Let's begin with the starting design, a helical minibinder of 91 residues that lies against a chemokine interleukin-8-like domain-containing protein from the Percomorphaceae, mainly along the target's loops. Nobody has made or tested any of these binders, so every structure and every effect on binding is a prediction.

The target sequence, which may be one domain of the protein, is: MKATVGLLLLLLTVYCWAAGRKSVTPGECCFHFFTGRIPVNNIVSVTKTHSDCLEKGFVVHTAKGKRFCVGHSVTWAQDAFNKEQNSD

The starting binder sequence is: SPSPEEVRAAQAEAEAALAAALERDPERYREAARWFLRVSGMPLSPRDKLEVQSNLLWFIALMEDPDVSPEEKEQVNEDFRRYMERMAALA

Predicted starting complex, target first:
Amino acid sequence: MKATVGLLLLLLTVYCWAAGRKSVTPGECCFHFFTGRIPVNNIVSVTKTHSDCLEKGFVVHTAKGKRFCVGHSVTWAQDAFNKEQNSD
Amino acid sequence: SPSPEEVRAAQAEAEAALAAALERDPERYREAARWFLRVSGMPLSPRDKLEVQSNLLWFIALMEDPDVSPEEKEQVNEDFRRYMERMAALA
Repeated sequence: MKATVGLLLLLLTVYCWAAGRKSVTPGECCFHFFTGRIPVNNIVSVTKTHSDCLEKGFVVHTAKGKRFCVGHSVTWAQDAFNKEQNSD
Repeated sequence: SPSPEEVRAAQAEAEAALAAALERDPERYREAARWFLRVSGMPLSPRDKLEVQSNLLWFIALMEDPDVSPEEKEQVNEDFRRYMERMAALA
């Protein structure tokens, strides 16, 4: 097996493990909502909380690996979420 | 739905993180530890157990984040207590 293919398999395994841990949780739920601003440059992803969660909102993951919850009515988070849905 | 193995692994991870947090700052984490242990003993669904375990890890991360102000940490602590009360009521 070539070293390049081995590296790709290793990266995919690590990625699947990390993504699997996130996707194995039945959707993230929030208990604390951040009220500040997160600069667009720092945002890696914006997803909605799971429909079964007690409170609706967005989960924002940042480039530094931090996780923030933001209320569902917060316009900058809604805009960021909508942009991800439309851009690929 | 989550398997029993997934719930056990996540519980072990949460317990290890909490034990380490208590060693670093017992007064900060004593109340959260009481709530987590109480709720962990309740008959919650596997999904709700994973949610609680995940939110404990996130609680610790917020409380140790130097960019979170002391005032916001007080709110995080109160929000976590209320969350745990609501989860206990679901059981």

At the centre of the interface is the target's F31, surrounded by N55, W58 and F59 from the binder's third helix and V76, D79, F80 and Y83 from its fourth. Next door, target H32 hydrogen bonds with binder E72 and D79. Farther out, binder D65 and D67 form salt bridges with target K66, and binder R86 forms one with target E55. Each candidate makes substitutions in the best binder so far, which I'll call the parent sequence.

The R47M variant is predicted to bind less strongly than the starting design. In the binder's third helix, the arginine rests against target P26, whereas the methionine only grazes target H50. Losing that packing may be the cost, and we keep the parent sequence.

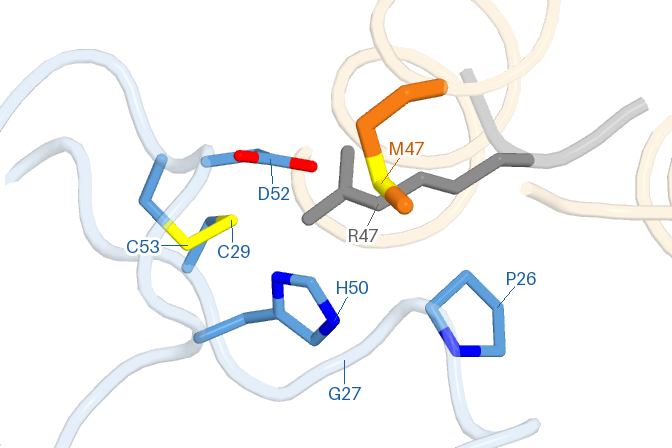
Here is R47M near target P26, H50 and D52, with the old side chain gray, the new one orange and target residues blue. Dashes in these pictures mark polar contacts in a single prediction; the discussion ignores those that don't recur across predictions.

Next comes L50V with N55V, and the predicted verdict is a badly impaired binder. In the parent sequence, L50 meets target P26 and N55 meets target F31; the candidate cannot be placed reliably. Valine is short and a relatively poor helix former, so either substitution could be responsible.

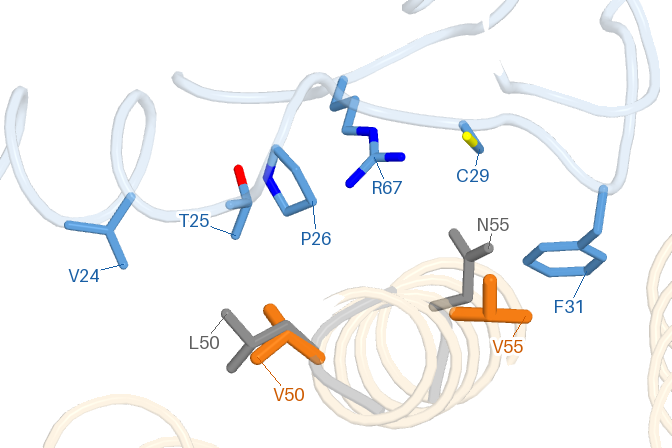
N55V and L50V are laid onto the earlier pose, near target P26, C29 and F31.

For E6A with V76R, predicted binding to the target is far lower. Binder E6 ordinarily touches target V24, and binder V76 fits against target F31 and H32. No dependable pose emerges. I suspect a long, charged arginine suits those rings poorly, but we cannot separate its effect from the alanine's.

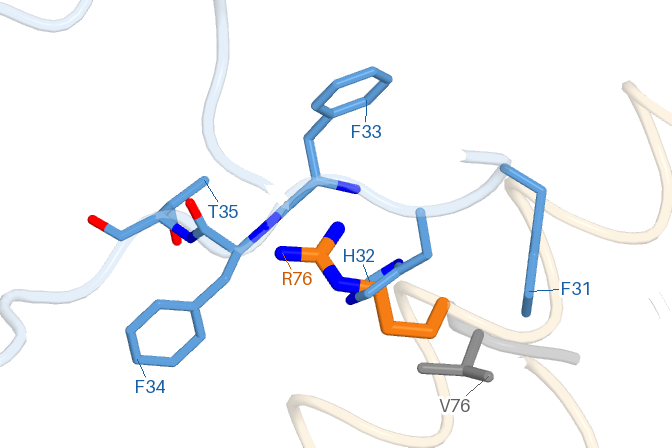
V76R is superimposed on the earlier pose beside target F31, H32 and F34.

Now take R47E, F80I and R86M, a change computed to be strongly destabilizing for binding. The original residues reach target P26, target F31, and target L54 and E55, respectively. Methionine cannot keep the salt bridge to target E55, but with the candidate's placement uncertain, we cannot apportion the damage.

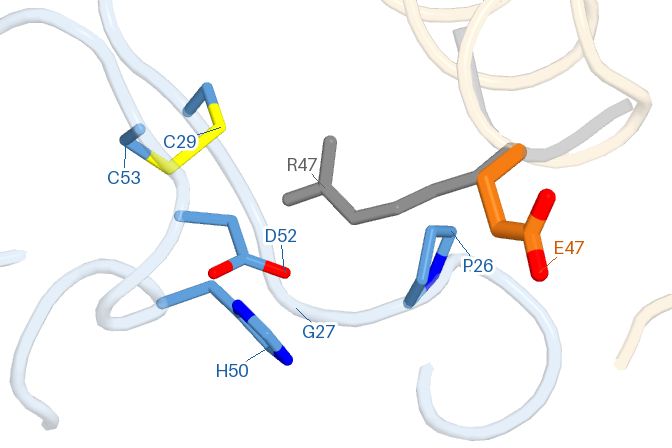
R47E is set on the earlier pose near target P26, H50 and D52.

The candidate with W58D, E74R and V76L is expected to bind less strongly. The tryptophan lies against target F31, R67 and C69; in a shifted pose, the aspartate meets target F34 and F68. Binder position 76 also moves to target F34, while position 74 has no lasting contact before or after. Binder D67 trades its salt bridge with target K66 for one with target K64. The new contacts apparently fail to repay those lost around target F31.

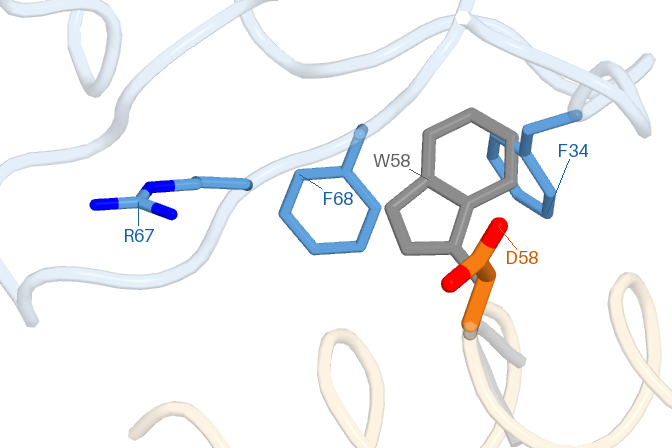
W58D appears with target F34, R67 and F68, with the old binder laid onto the new pose.

For V76Q on its own, the modelled verdict is a severely impaired binder. Valine's packing against target F31 and H32 gives way to a complex with no trustworthy arrangement. Here one substitution is enough, which suggests that this spot needs a nonpolar side chain and cannot satisfy glutamine's amide.

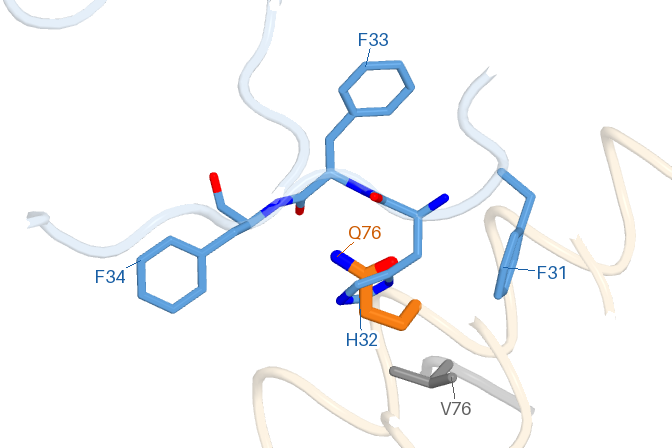
V76Q is placed on the earlier pose alongside target F31, H32, F33 and F34.

With V76Q and Y83F together, predicted binding is again far lower. Both original residues touch target F31, and again the candidate has no reliable pose. Removing the tyrosine's hydroxyl does not rescue the glutamine, though we learn little about Y83F alone.

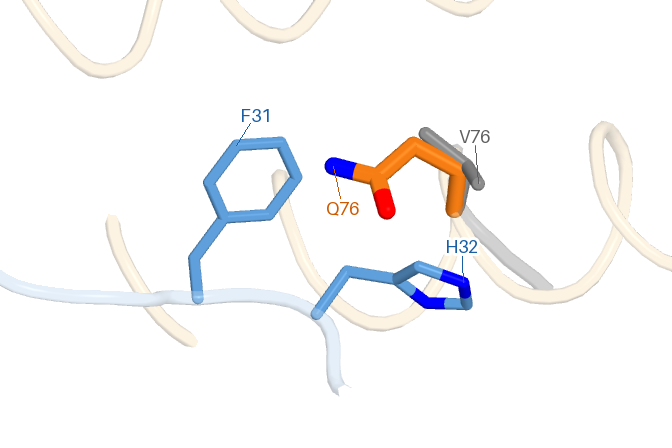
This candidate's V76Q is overlaid on the earlier pose beside target F31 and H32.

Our next change, V76Y with F80Y, is predicted to be heavily destabilizing for binding. Both binder positions border target F31, and both gain bulk and a hydroxyl. Crowding is a reasonable guess, although the pose is too uncertain to confirm it.

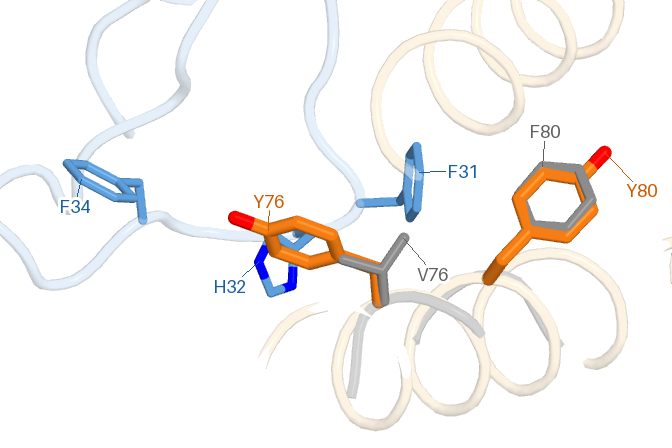
V76Y and F80Y sit on the earlier pose near target F31, H32 and F34.

The V76I variant is predicted to bind more strongly. Isoleucine keeps valine's contacts with target F31 and H32. The pose shifts, binder R47 gains a salt bridge to target D52, and binder D67 settles against target K66. Isoleucine has valine's branched, nonpolar character with one more carbon, so it may fill the space better. This becomes the parent sequence.

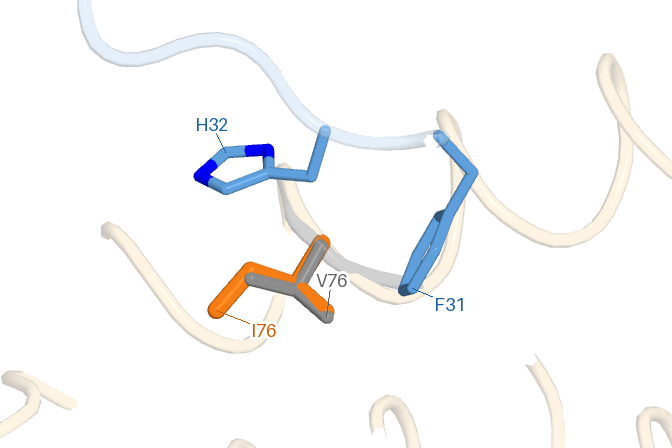
V76I is shown with target F31 and H32, with the old binder fitted onto the new pose.

Consider E51Q, N55G and I76R, where the computed verdict is a greatly impaired binder. Binder E51 touches target C29 and C53 and hydrogen bonds to the backbone of target L54, while binder N55 and I76 flank target F31. The candidate finds no convincing placement, as happened before with arginine at 76. Glycine may also loosen the third helix.

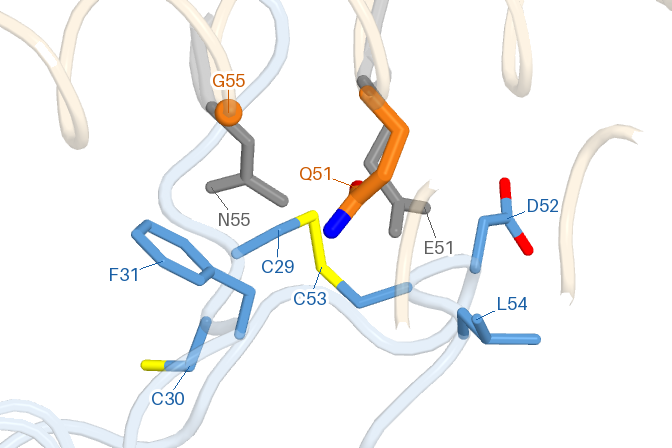
E51Q and N55G are laid onto the earlier pose near target C29, F31, C53 and L54.

For E51Q with N55Q, modelled binding is lower. In a shifted pose, binder Q55 keeps target F31, reaches target C29 and C30, and hydrogen bonds to the backbone of that C29. But binder Q51 retains only target C29, and binder D67 loses its packing against target K66. The losses, including the bond to the backbone of target L54, seem to outweigh the gains.

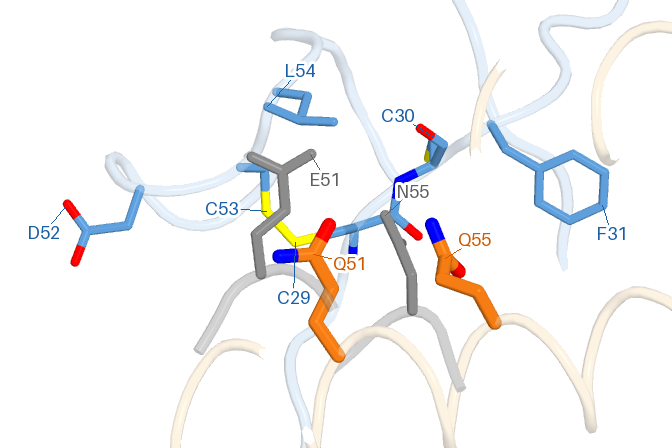
N55Q and E51Q appear among target C29, C30, F31, C53 and L54.

Now we change D48H and K49R together, and the predicted effect is stabilizing for binding. In the third helix, the aspartate has no steady partner, whereas the histidine hydrogen bonds to the backbone of target D52. Removing a negative charge near that acidic residue may help too. Binder position 49 makes no lasting contact either way, so histidine is the likelier contributor, though it is not tested alone. Both join V76I in the parent sequence.

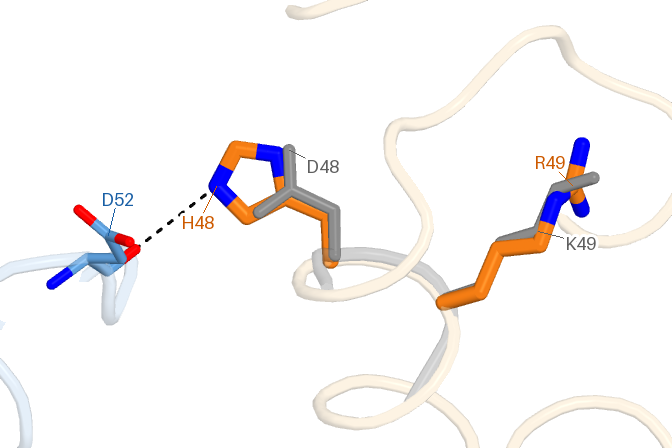
D48H and K49R are shown with target D52, with the old binder superimposed on the new pose.

The candidate carrying N55S, W58F and F59M is expected to bind much less strongly. All three positions still touch target F31. Elsewhere, however, binder H48 and E51 lose their hydrogen bonds to the target backbone, and E51 leaves target C53. Perhaps the smaller side chains seat the third helix differently; merely touching target F31 seems insufficient.

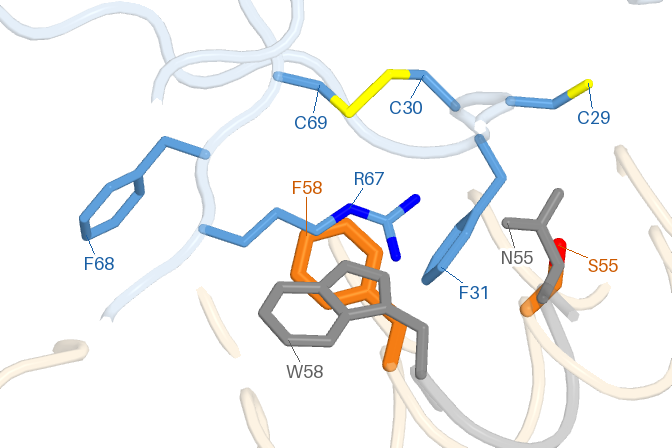
W58F and N55S are drawn with target F31, R67 and C69.

For M42L, the predicted verdict is a roughly equivalent binder. This position lies in a binder loop, where neither methionine nor leucine holds a contact with the target. That fits a conservative swap having little effect, and the parent sequence keeps its methionine.

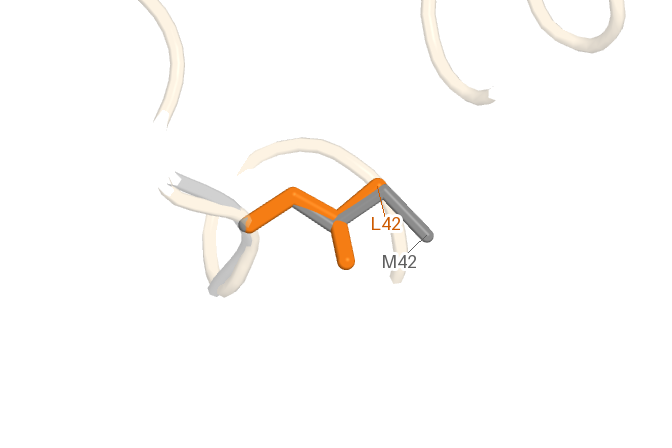
M42L is shown with the old binder laid onto the new pose and no target residue close enough to draw.

With E51I, R86M and M87F, computed binding is far lower. Binder I51 keeps target C29 but loses target C53 and the backbone hydrogen bond. Binder positions 86 and 87 still touch target L54, but the salt bridge to target E55 is gone. Binder R47 and H48 also lose hydrogen bonds, although N55 and W58 gain contacts. Nonpolar packing appears a poor replacement for these polar links.

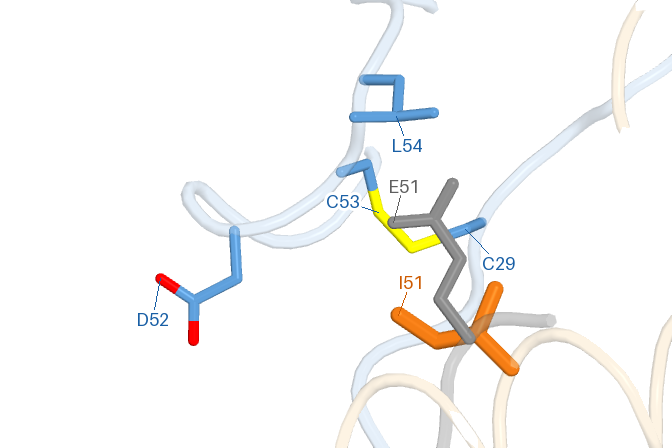
E51I is seen beside target C29, D52, C53 and L54.

Turn to L37E, a change modelled as destabilizing for binding. Neither side chain at this second-helix position steadily touches the target. Yet the pose shifts, binder R47 leaves target H50, and binder H48 loses its bond to target D52, despite new packing against target L12 and C69. Direct contacts don't explain this; the charge may disturb the binder's own helix packing.

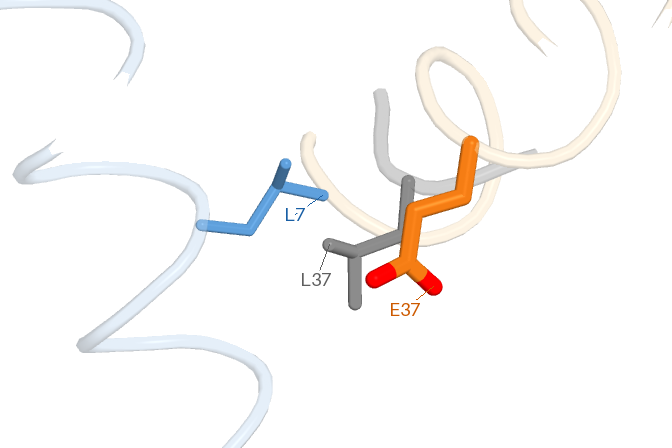
L37E appears with target L7, with the old binder placed on the new pose.

The candidate with E5H, M42L and R47M is predicted to bind more strongly. Binder positions 5 and 42 have no persistent target contact before or after. At 47, arginine's hydrogen bond to target H50 and salt bridge to target D52 give way to methionine lying against target T25, P26 and D52. Binder E6 gains a hydrogen bond to target S23, while binder L50 and Q75 pick up target T25 and H32, respectively. Remember that R47M alone hurt the starting design and M42L alone changed little. Methionine's value may depend on its surroundings, now including binder H48, but no single substitution can take the credit. All three are carried forward.

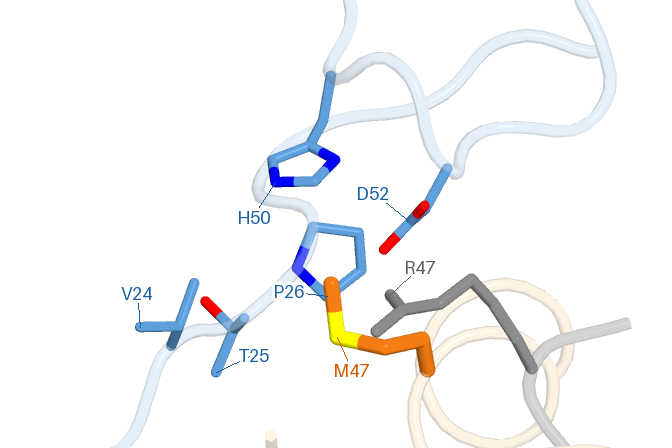
R47M is shown among target V24, T25, P26, H50 and D52.

That candidate is our best overall. It carries E5H, M42L, R47M, D48H, K49R and V76I, has a confidently modelled interface, and is predicted to bind far better than the starting design.

Its sequence is: SPSPHEVRAAQAEAEAALAAALERDPERYREAARWFLRVSGLPLSPMHRLEVQSNLLWFIALMEDPDVSPEEKEQINEDFRRYMERMAALA

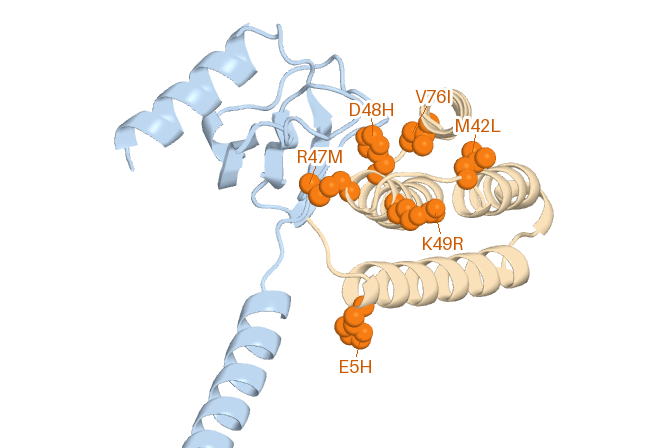
The whole final complex has the target in pale blue and the binder in pale orange, with side chains that differ from the start as orange spheres.

So what does this target want? The predictions favor a close enclosure of target F31, with binder W58, F59, F80 and Y83 supplying aromatic surfaces alongside N55, L62 and I76. Position 76 gives the clearest lesson: a compact, branched, nonpolar side chain suits it, and isoleucine does better than valine. Glutamine alone is very damaging there, and every combination containing arginine or tyrosine at 76 fares badly too.

Around that centre, the predictions favor keeping polar partners: binder E72 and D79 for target H32, binder D65 and D67 for target K66, binder R86 for target E55, and binder H48 and E51 for the backbone of target D52 and L54. In the final setting, binder M47 and L50 offer nonpolar surfaces to target T25 and P26. The predictions argue against putting glutamate at binder position 37 and, on the evidence of combined substitutions, against shrinking the side chains around target F31 or trading binder E51 and R86 for nonpolar residues.